# Substitutions in a nanobody against a gammaproteobacterial PIN domain protein

The nanobody covered a two-part surface on its target, a PIN domain-containing protein from Gammaproteobacteria: an exposed helix near the N-terminus, and a patch of helix, strand and loop toward the C-terminus.

Target sequence: MILVDTAIWVNHLHQRNEELSALLDNDAILIHPFVIGELACGSLRHRRRVLTGLHEIPSIDMVSNRGVMDFIERNALFSVGIGWIDAHLLAATARTEGCQLWTRDKRLQFQAERLNISHSCVYA

Starting nanobody: QVQLQESGGGLVQAGGSLRLSCAASGSITNITLDTWYRQAPGKQREWVATMLPGGKTVYASSVEGRFTLSRDNAKNTVYLQMNSLKPEDTAVYYCNLTQGRRNYWGQGTQVTVSS

This is the structural model for those sequences.
């Protein structure tokens, strides 16, 4: 399963991402409720259709706010240039068996790679 | 440490075929996702094809019908068969294998299709 961050969704909604489309069609995608919330705060073309579609995607099980605070401390995720929602995405991914985080944000990707939960890697 | 080795690239005339291999060393077993990307000079990396859990294959529209993914579990190797090659298929091809939560990348293999 792959959890997709907000920026990947924004780009996909502007110009179809073929990889994301194929993964969606084959039930390989989870969505985080905070990602839906971030998208809902943006300018969405065909807003009702888009939000309805996002709610049809299986939701990842969220980690509680206290659980994310503990996750930040245990994994030294402070002072590394990621935000609260990023920490929620990392925590939810780390707690979900067989799940990986897909992001293009280099700082978030670095943490996902360090935690062994990254979907993609720019170095090889 | 686990590593991937891509092979099978080279120079081929338009209309020709190549088979790329992505062989995993070490303890990479029970591959859950395998994906090929390509990157032409001066362009962004482009998704080519993915084998999903259960063996279903999906392709970018630019290669569908011409490229075929397959896997040999005994050899821990994934293949990309490329038929009816076109000059626009010229790129460095990278394999990415996923086992559980870990991603592994190869160093890339050059494919050059001459007109």
């Amino acid at each position: 399963m792959i959890l997709v961050d907000t920026a990947i969704w924004v780009n996909h909604l502007h110009q179809r991402n073929e990889e994301l489309s194929a993964l969606l069609d084959n039930d390989a995608i989870l969505i985080h409720p905070f990602v839906i919330g971030e998208l809902a705060c943006g300018s969405l073309r065909h807003r009702r259709r888009v939000l309805t579609g996002l709610h049809e995607i299986p939701s990842i099980d969220m980690v509680s706010n206290r659980g994310v605070m503990d996750f930040i401390e245990r994994n030294a995720l402070f002072s590394v240039g990621i935000g609260w929602i990023d920490a929620h995405l990392l925590a939810a991914t780390a707690r979900t068996e067989g799940c990986q985080l897909w992001t293009r944000d280099k700082r978030l990707q670095f943490q996902a790679e360090r935690l062994n939960i990254s979907h993609s890697c720019v170095y090889a | 440490q686990v590593q991937l080795q891509e092979s099978g690239g080279g120079l081929v005339q338009a209309g020709g075929s190549l088979r790329l291999s992505c062989a995993a060393s070490g303890s990479i077993t029970n591959i859950t996702l395998d994906t090929w990307y390509r990157q032409a000079p001066g362009k962004q990396r482009e998704w080519v094809a993915t084998m999903l859990p259960g063996g279903k294959t999906v392709y970018a529209s630019s290669v569908e019908g011409r490229f075929t993914l397959s896997r040999d579990n005994a050899k821990n190797t994934v293949y990309l068969q490329m038929n009816s090659l076109k000059p626009e298929d010229t790129a460095v091809y990278y394999c990415n294998l996923t086992q559980g939560r870990r991603n592994y990348w190869g160093q890339g293999t050059q494919v050059t299709v001459s007109s």

Numbering is sequential along each chain and follows no antibody scheme. No design here was made or assayed, and all structures and outcomes were computed.

At the start, the binder's framework residues Y37, W47 and S61 met target E18, E19 and A22, while CDR2 lay against A22 and N26 of the same helix. CDR3 and framework W105 reached the other patch, around target A94 to Q100 and N116 to C121.

## Round 1: L52F

Binder L52, in CDR2, rested against target N26. Replacing it with phenylalanine was predicted to be advantageous, and this became the working design.

The ring kept N26 and also reached target L23, probably covering hydrophobic surface that leucine had left open. In CDR3, N103 gained a hydrogen bond to target Q100, while R102 eased off target N116.

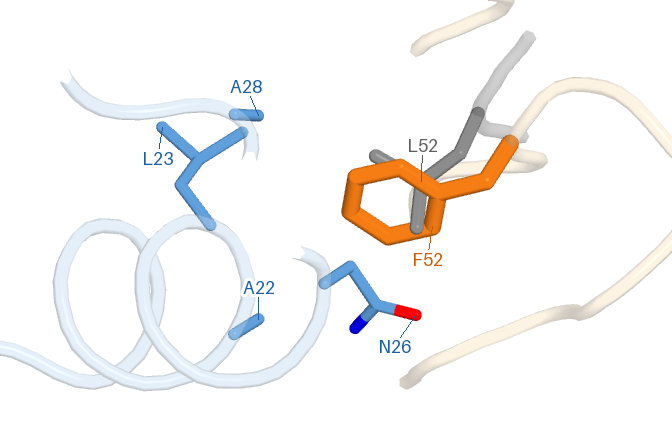
L52F beside target A22, L23, N26 and A28, with the old side chain gray, the new one orange and target residues blue. In every panel, a dashed line is a polar contact in that particular model; a bond that most other predictions lack is treated as absent in the text.

## Round 2: F52T, K56Y, V58W

All three sites were in CDR2: F52 lay against target L23 and N26, K56 hydrogen-bonded to N26, and V58 touched A22. The predicted effect was strongly negative.

The variant could not be placed reliably on the target, so its contacts were unknown. Losing the ring at 52 or crowding the helix with two new aromatics could have been responsible.

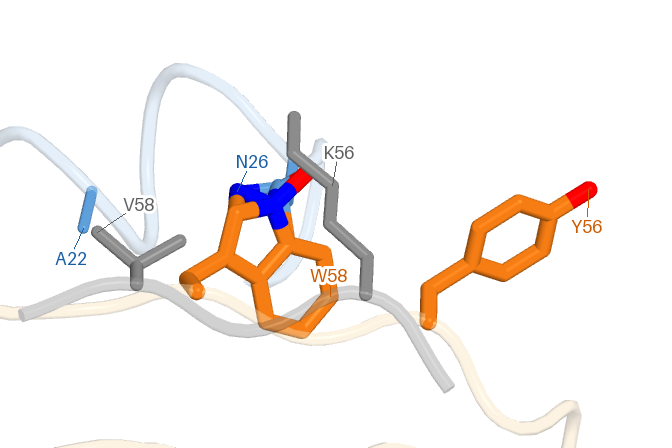
V58W and K56Y near target A22 and N26.

## Round 3: G100D

Binder G100, in CDR3, only grazed target G98 and Q100. Aspartate was predicted to be tolerated, without benefit, and was not kept.

It found no lasting partner. Binder R101 gained contacts with target T93 and A94 while N103 lost its bond to target Q100, changes that may have offset each other.

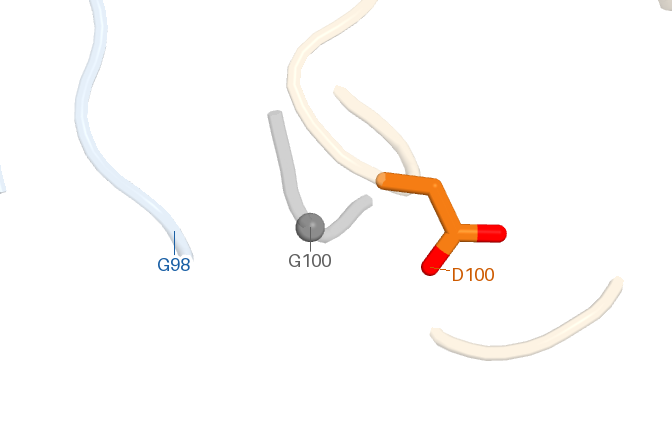
G100D near target G98.

## Round 4: K56H, N103H

K56 in CDR2 leaned on and hydrogen-bonded to target N26, and N103 in CDR3 bonded to target Q100 and the S118 backbone. With two histidines, the modelled interaction got weaker.

Those hydrogen bonds survived. H56 lost the packing against N26, whereas H103 added some against S118, so the contacts offered no clear explanation.

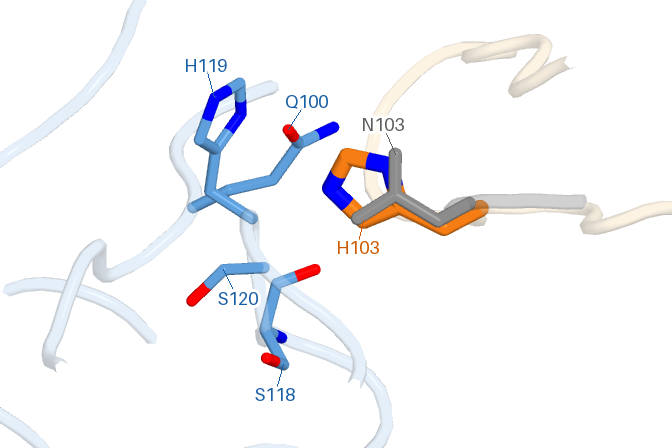
N103H among target Q100, S118, H119 and S120.

## Round 5: F52I, G100N

Binder F52 spanned target L23 and N26, while binder G100 made only glancing contact. The modelled interface deteriorated.

I52 reached N26 alone, and the new asparagine held no steady contact. Since aspartate had been tolerated at 100, losing L23 seemed the likelier cause.

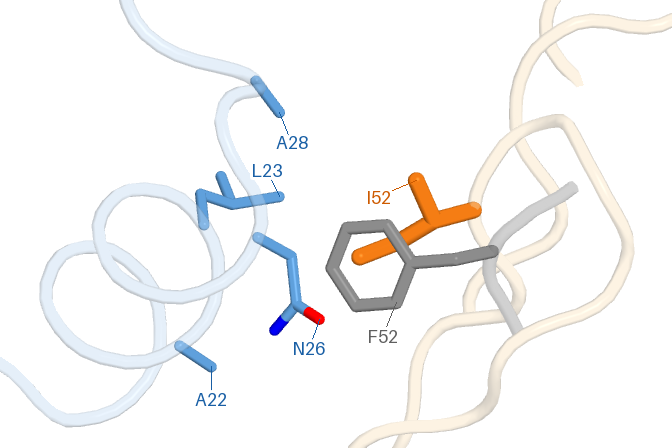
F52I beside target A22, L23, N26 and A28.

## Round 6: F52V, R102N

Here F52, on target L23 and N26, was changed along with CDR3's R102, which brushed target Q100 and N116. The pair was predicted to be damaging.

N102 formed a hydrogen bond to target N116, and binder L33 and T98 settled against target I2 and Q100, respectively. But valine fell short of L23, which apparently mattered more than those gains.

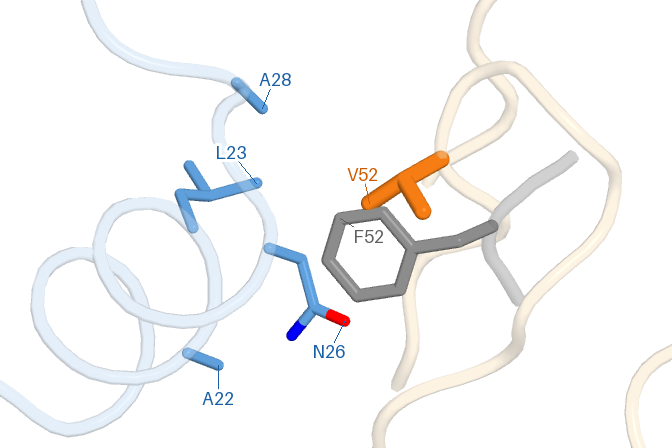
F52V beside target A22, L23, N26 and A28.

## Round 7: T98S

Binder T98, in CDR3, sat at the edge of contact with target Q100. Serine left the modelled interaction essentially unchanged and was not adopted.

It hydrogen-bonded to that glutamine, and binder W105 picked up target Y123. An exposed hydrogen bond often adds little because it replaces one with water, which may have applied here.

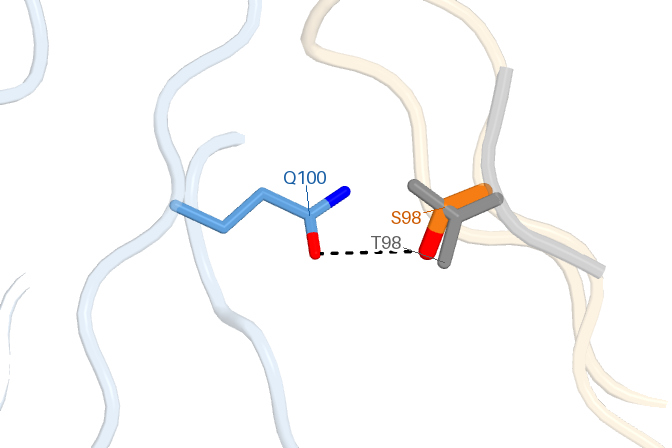
T98S next to target Q100.

## Round 8: L33R, V58R

L33 in CDR1 skimmed target I2 and L23, and V58 in CDR2 rested on A22. The modelled interface improved, and both arginines entered the working design.

R33 lay against I2, and R58 retained A22. Binder F52 added A22 and R101 added T93 and A94, although K56 lost its bond to N26. Arginine's long chain can pack while its charge stays exposed, and the acidic target helix plausibly suited R58. Neither substitution was tested alone against the working design.

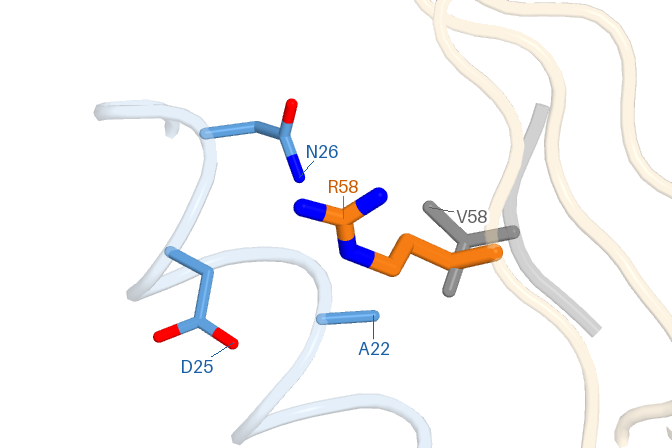
V58R near target A22, D25 and N26.

## Round 9: F52E, R58F, G100P

Binder F52 now covered target A22, L23 and N26, R58 touched A22, and binder G100 skirted target G98 and Q100. The modelled interaction got much weaker.

F58 covered the same helix residues that F52 had, but E52 hardly reached L23, and binder R101 lost contacts along target G98 to Q100. A carboxylate beside leucine and a proline-constrained CDR3 were both plausible costs.

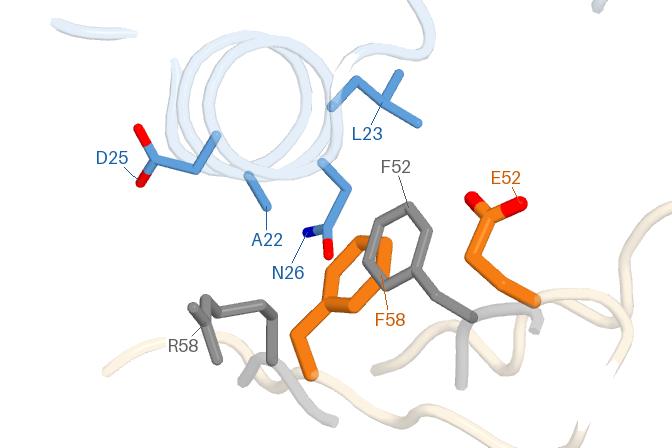
R58F and F52E against target A22, L23, D25 and N26.

## Round 10: D34T

D34, in CDR1, had no persistent contact with the target. The predicted effect of threonine was neutral, and the working design stayed as it was.

T34 likewise stayed clear of the target, which probably explained the indifference.

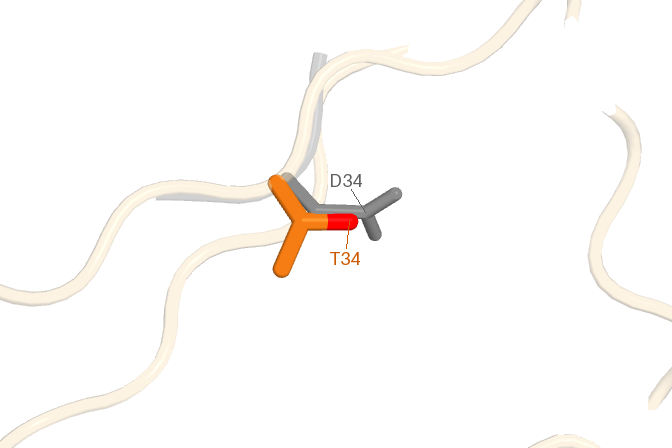
D34T, with no target residue close enough to be drawn.

## Round 11: R33L, F52L

These substitutions restored two starting leucines, replacing R33 on target I2 and F52 on A22, L23 and N26. They were predicted to be severely damaging.

L33 merely grazed I2 and H119, and L52 held only N26. Binder R101 also loosened from target T93, G98 and C99. New contacts, including a bond from binder R58 to N26, did not compensate, suggesting that R58 could not sustain the earlier gains by itself.

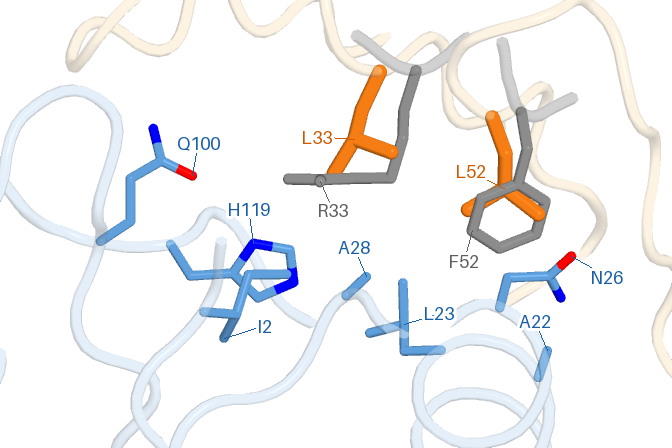
R33L and F52L near target I2, A22, L23, N26 and H119.

## Round 12: D34T, T98V, R102I

Binder D34 was out of steady contact, and CDR3's T98 and R102 only brushed target Q100. The predicted effect was positive, and all three substitutions were carried forward.

T34 still had no partner, and V98 and I102 stayed peripheral, but binder R33 gained a hydrogen bond to target H119. The β-branched residues may have steadied the loops. D34T alone had been neutral, which pointed to the CDR3 pair or the combination.

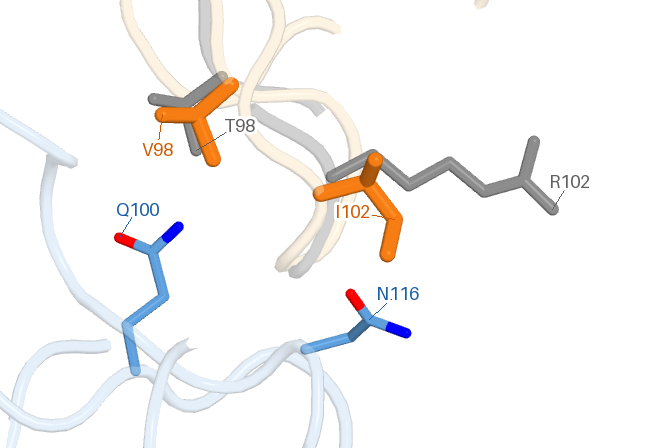
R102I and T98V near target Q100 and N116.

## Round 13: R33N, F52I

Binder R33 now lay on target I2 and bonded to Q100 and H119, while F52 contacted L23 and N26. The modelled interface deteriorated sharply.

No dependable binding orientation emerged. Shortening both side chains presumably weakened the hold on both parts of the site at once.

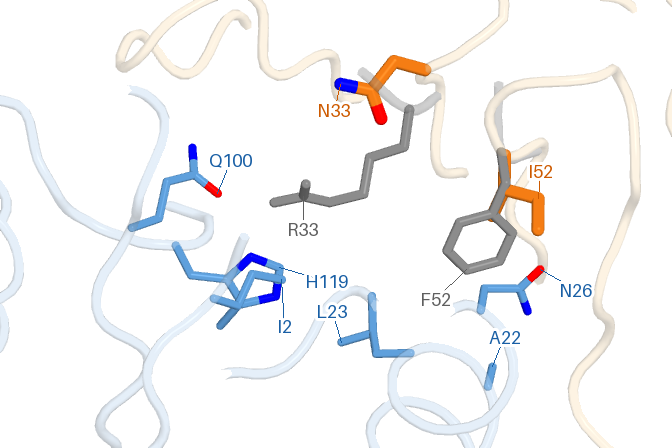
F52I and R33N laid onto the earlier design's pose, near target I2, L23, N26, Q100 and H119.

## Round 14: V98A, G100P

In CDR3, V98 lightly touched target Q100, and the glycine at 100 lightly touched target G98. For this pair, the predicted effect was negative.

The alanine lost contact, while proline made a backbone hydrogen bond with target G98. However, binder R33 lost its bond to H119, and R101 lost target G98 and its backbone bond to Q100. Those R101 losses also occurred in round 9, suggesting that proline distorted the loop.

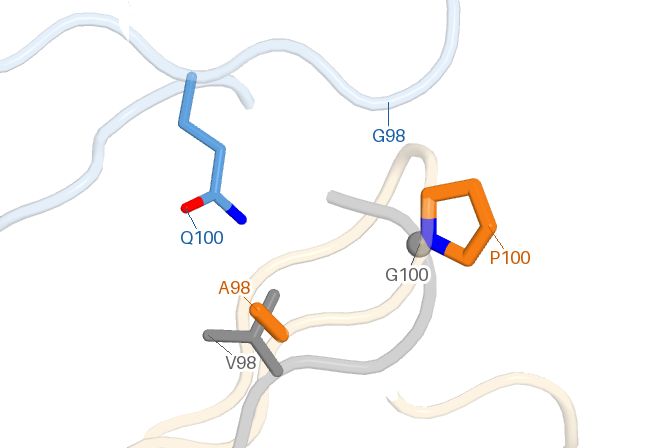
G100P and V98A near target G98 and Q100.

## Round 15: R33T, R101N, I102V

Binder R33 engaged target I2, Q100 and H119, and I102 was peripheral. R101, in CDR3, bonded to the target backbone at T93, A94, T96, C99 and Q100, with packing that extended to I117. The modelled interaction became weaker.

T33 made no stable contact, and V102 remained marginal. N101 held target G98 to Q100 but lost T93, A94, T96 and I117. Both arginine replacements were probably too short, though their costs could not be separated.

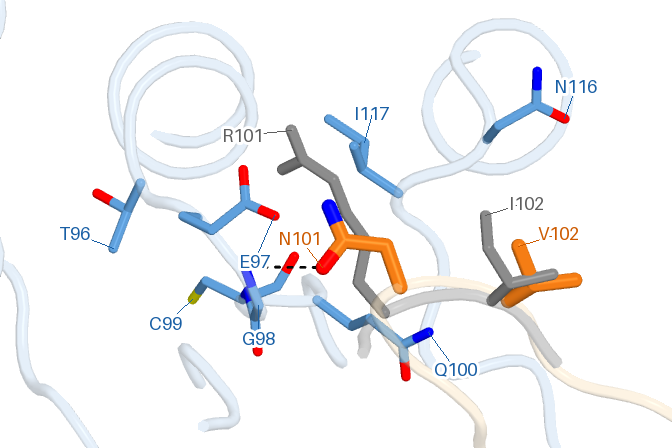
R101N and I102V beside target T96 to Q100, N116 and I117.

## Round 16: F52A, R101S, I102F

Binder F52 sat on target L23 and N26, R101 held its backbone network, and I102 skimmed target Q100 and N116. This combination was predicted to be highly damaging.

A52 kept only N26. S101 retained target G98 and Q100 and bonded to the N116 backbone, but lost the stretch from T93 to T96. F102 settled against N116, apparently too little to offset trimming two large interface side chains.

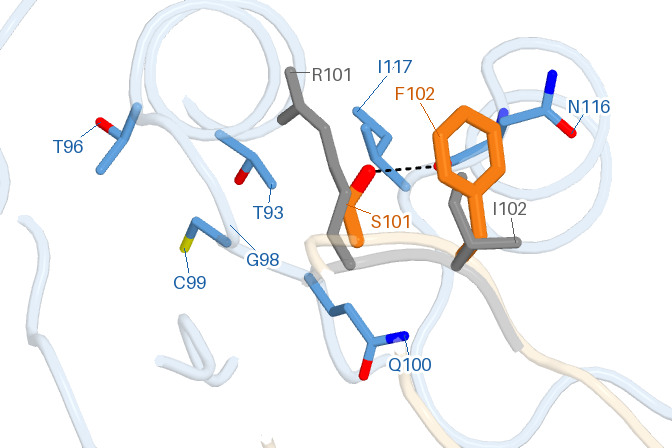
R101S and I102F near target T93, T96, G98 to Q100, N116 and I117.

## The best design and what the target favored

The round 12 design was best overall, carrying L33R, D34T, L52F, V58R, T98V and R102I. Its predicted binding was far better than the start's, with a confidently modelled interface.

Final nanobody: QVQLQESGGGLVQAGGSLRLSCAASGSITNITRTTWYRQAPGKQREWVATMFPGGKTRYASSVEGRFTLSRDNAKNTVYLQMNSLKPEDTAVYYCNLVQGRINYWGQGTQVTVSS

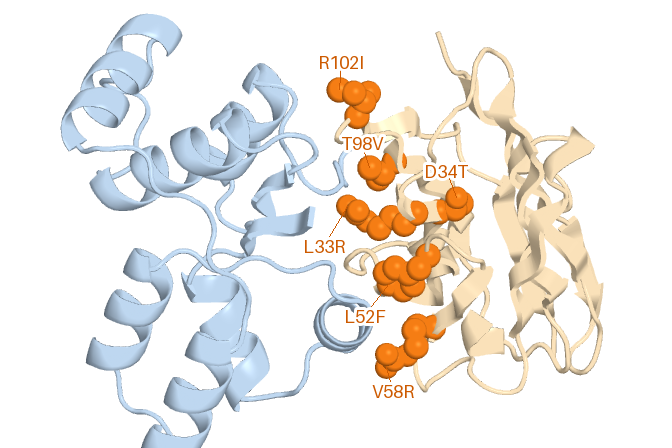
The final complex, with the target pale blue, the binder pale orange and side chains that differ from the start as orange spheres.

On the target helix, the predictions favored phenylalanine at binder position 52, large enough to reach L23 as well as N26. It was the only gain isolated by a single substitution, and every variant that removed it fared worse. Arginine suited 58, ending up on A22 with a salt bridge to D25. Binder Y37, W47 and S61 held target E18 and E19 but were never varied.

On the other patch, the predictions favored long hydrogen-bond donors: binder R33 across target I2, Q100 and H119, and R101 against the backbone from T93 to Q100. Binder N103 and W105 completed this side at target S118 and C121. Peripheral binder positions 34, 98 and 102 did well together with β-branched residues.

The predictions argued against smaller or charged residues at binder 52, short ones at 33 or 101, proline at 100, and paired histidines at 56 and 103, although most of that evidence came from combined substitutions.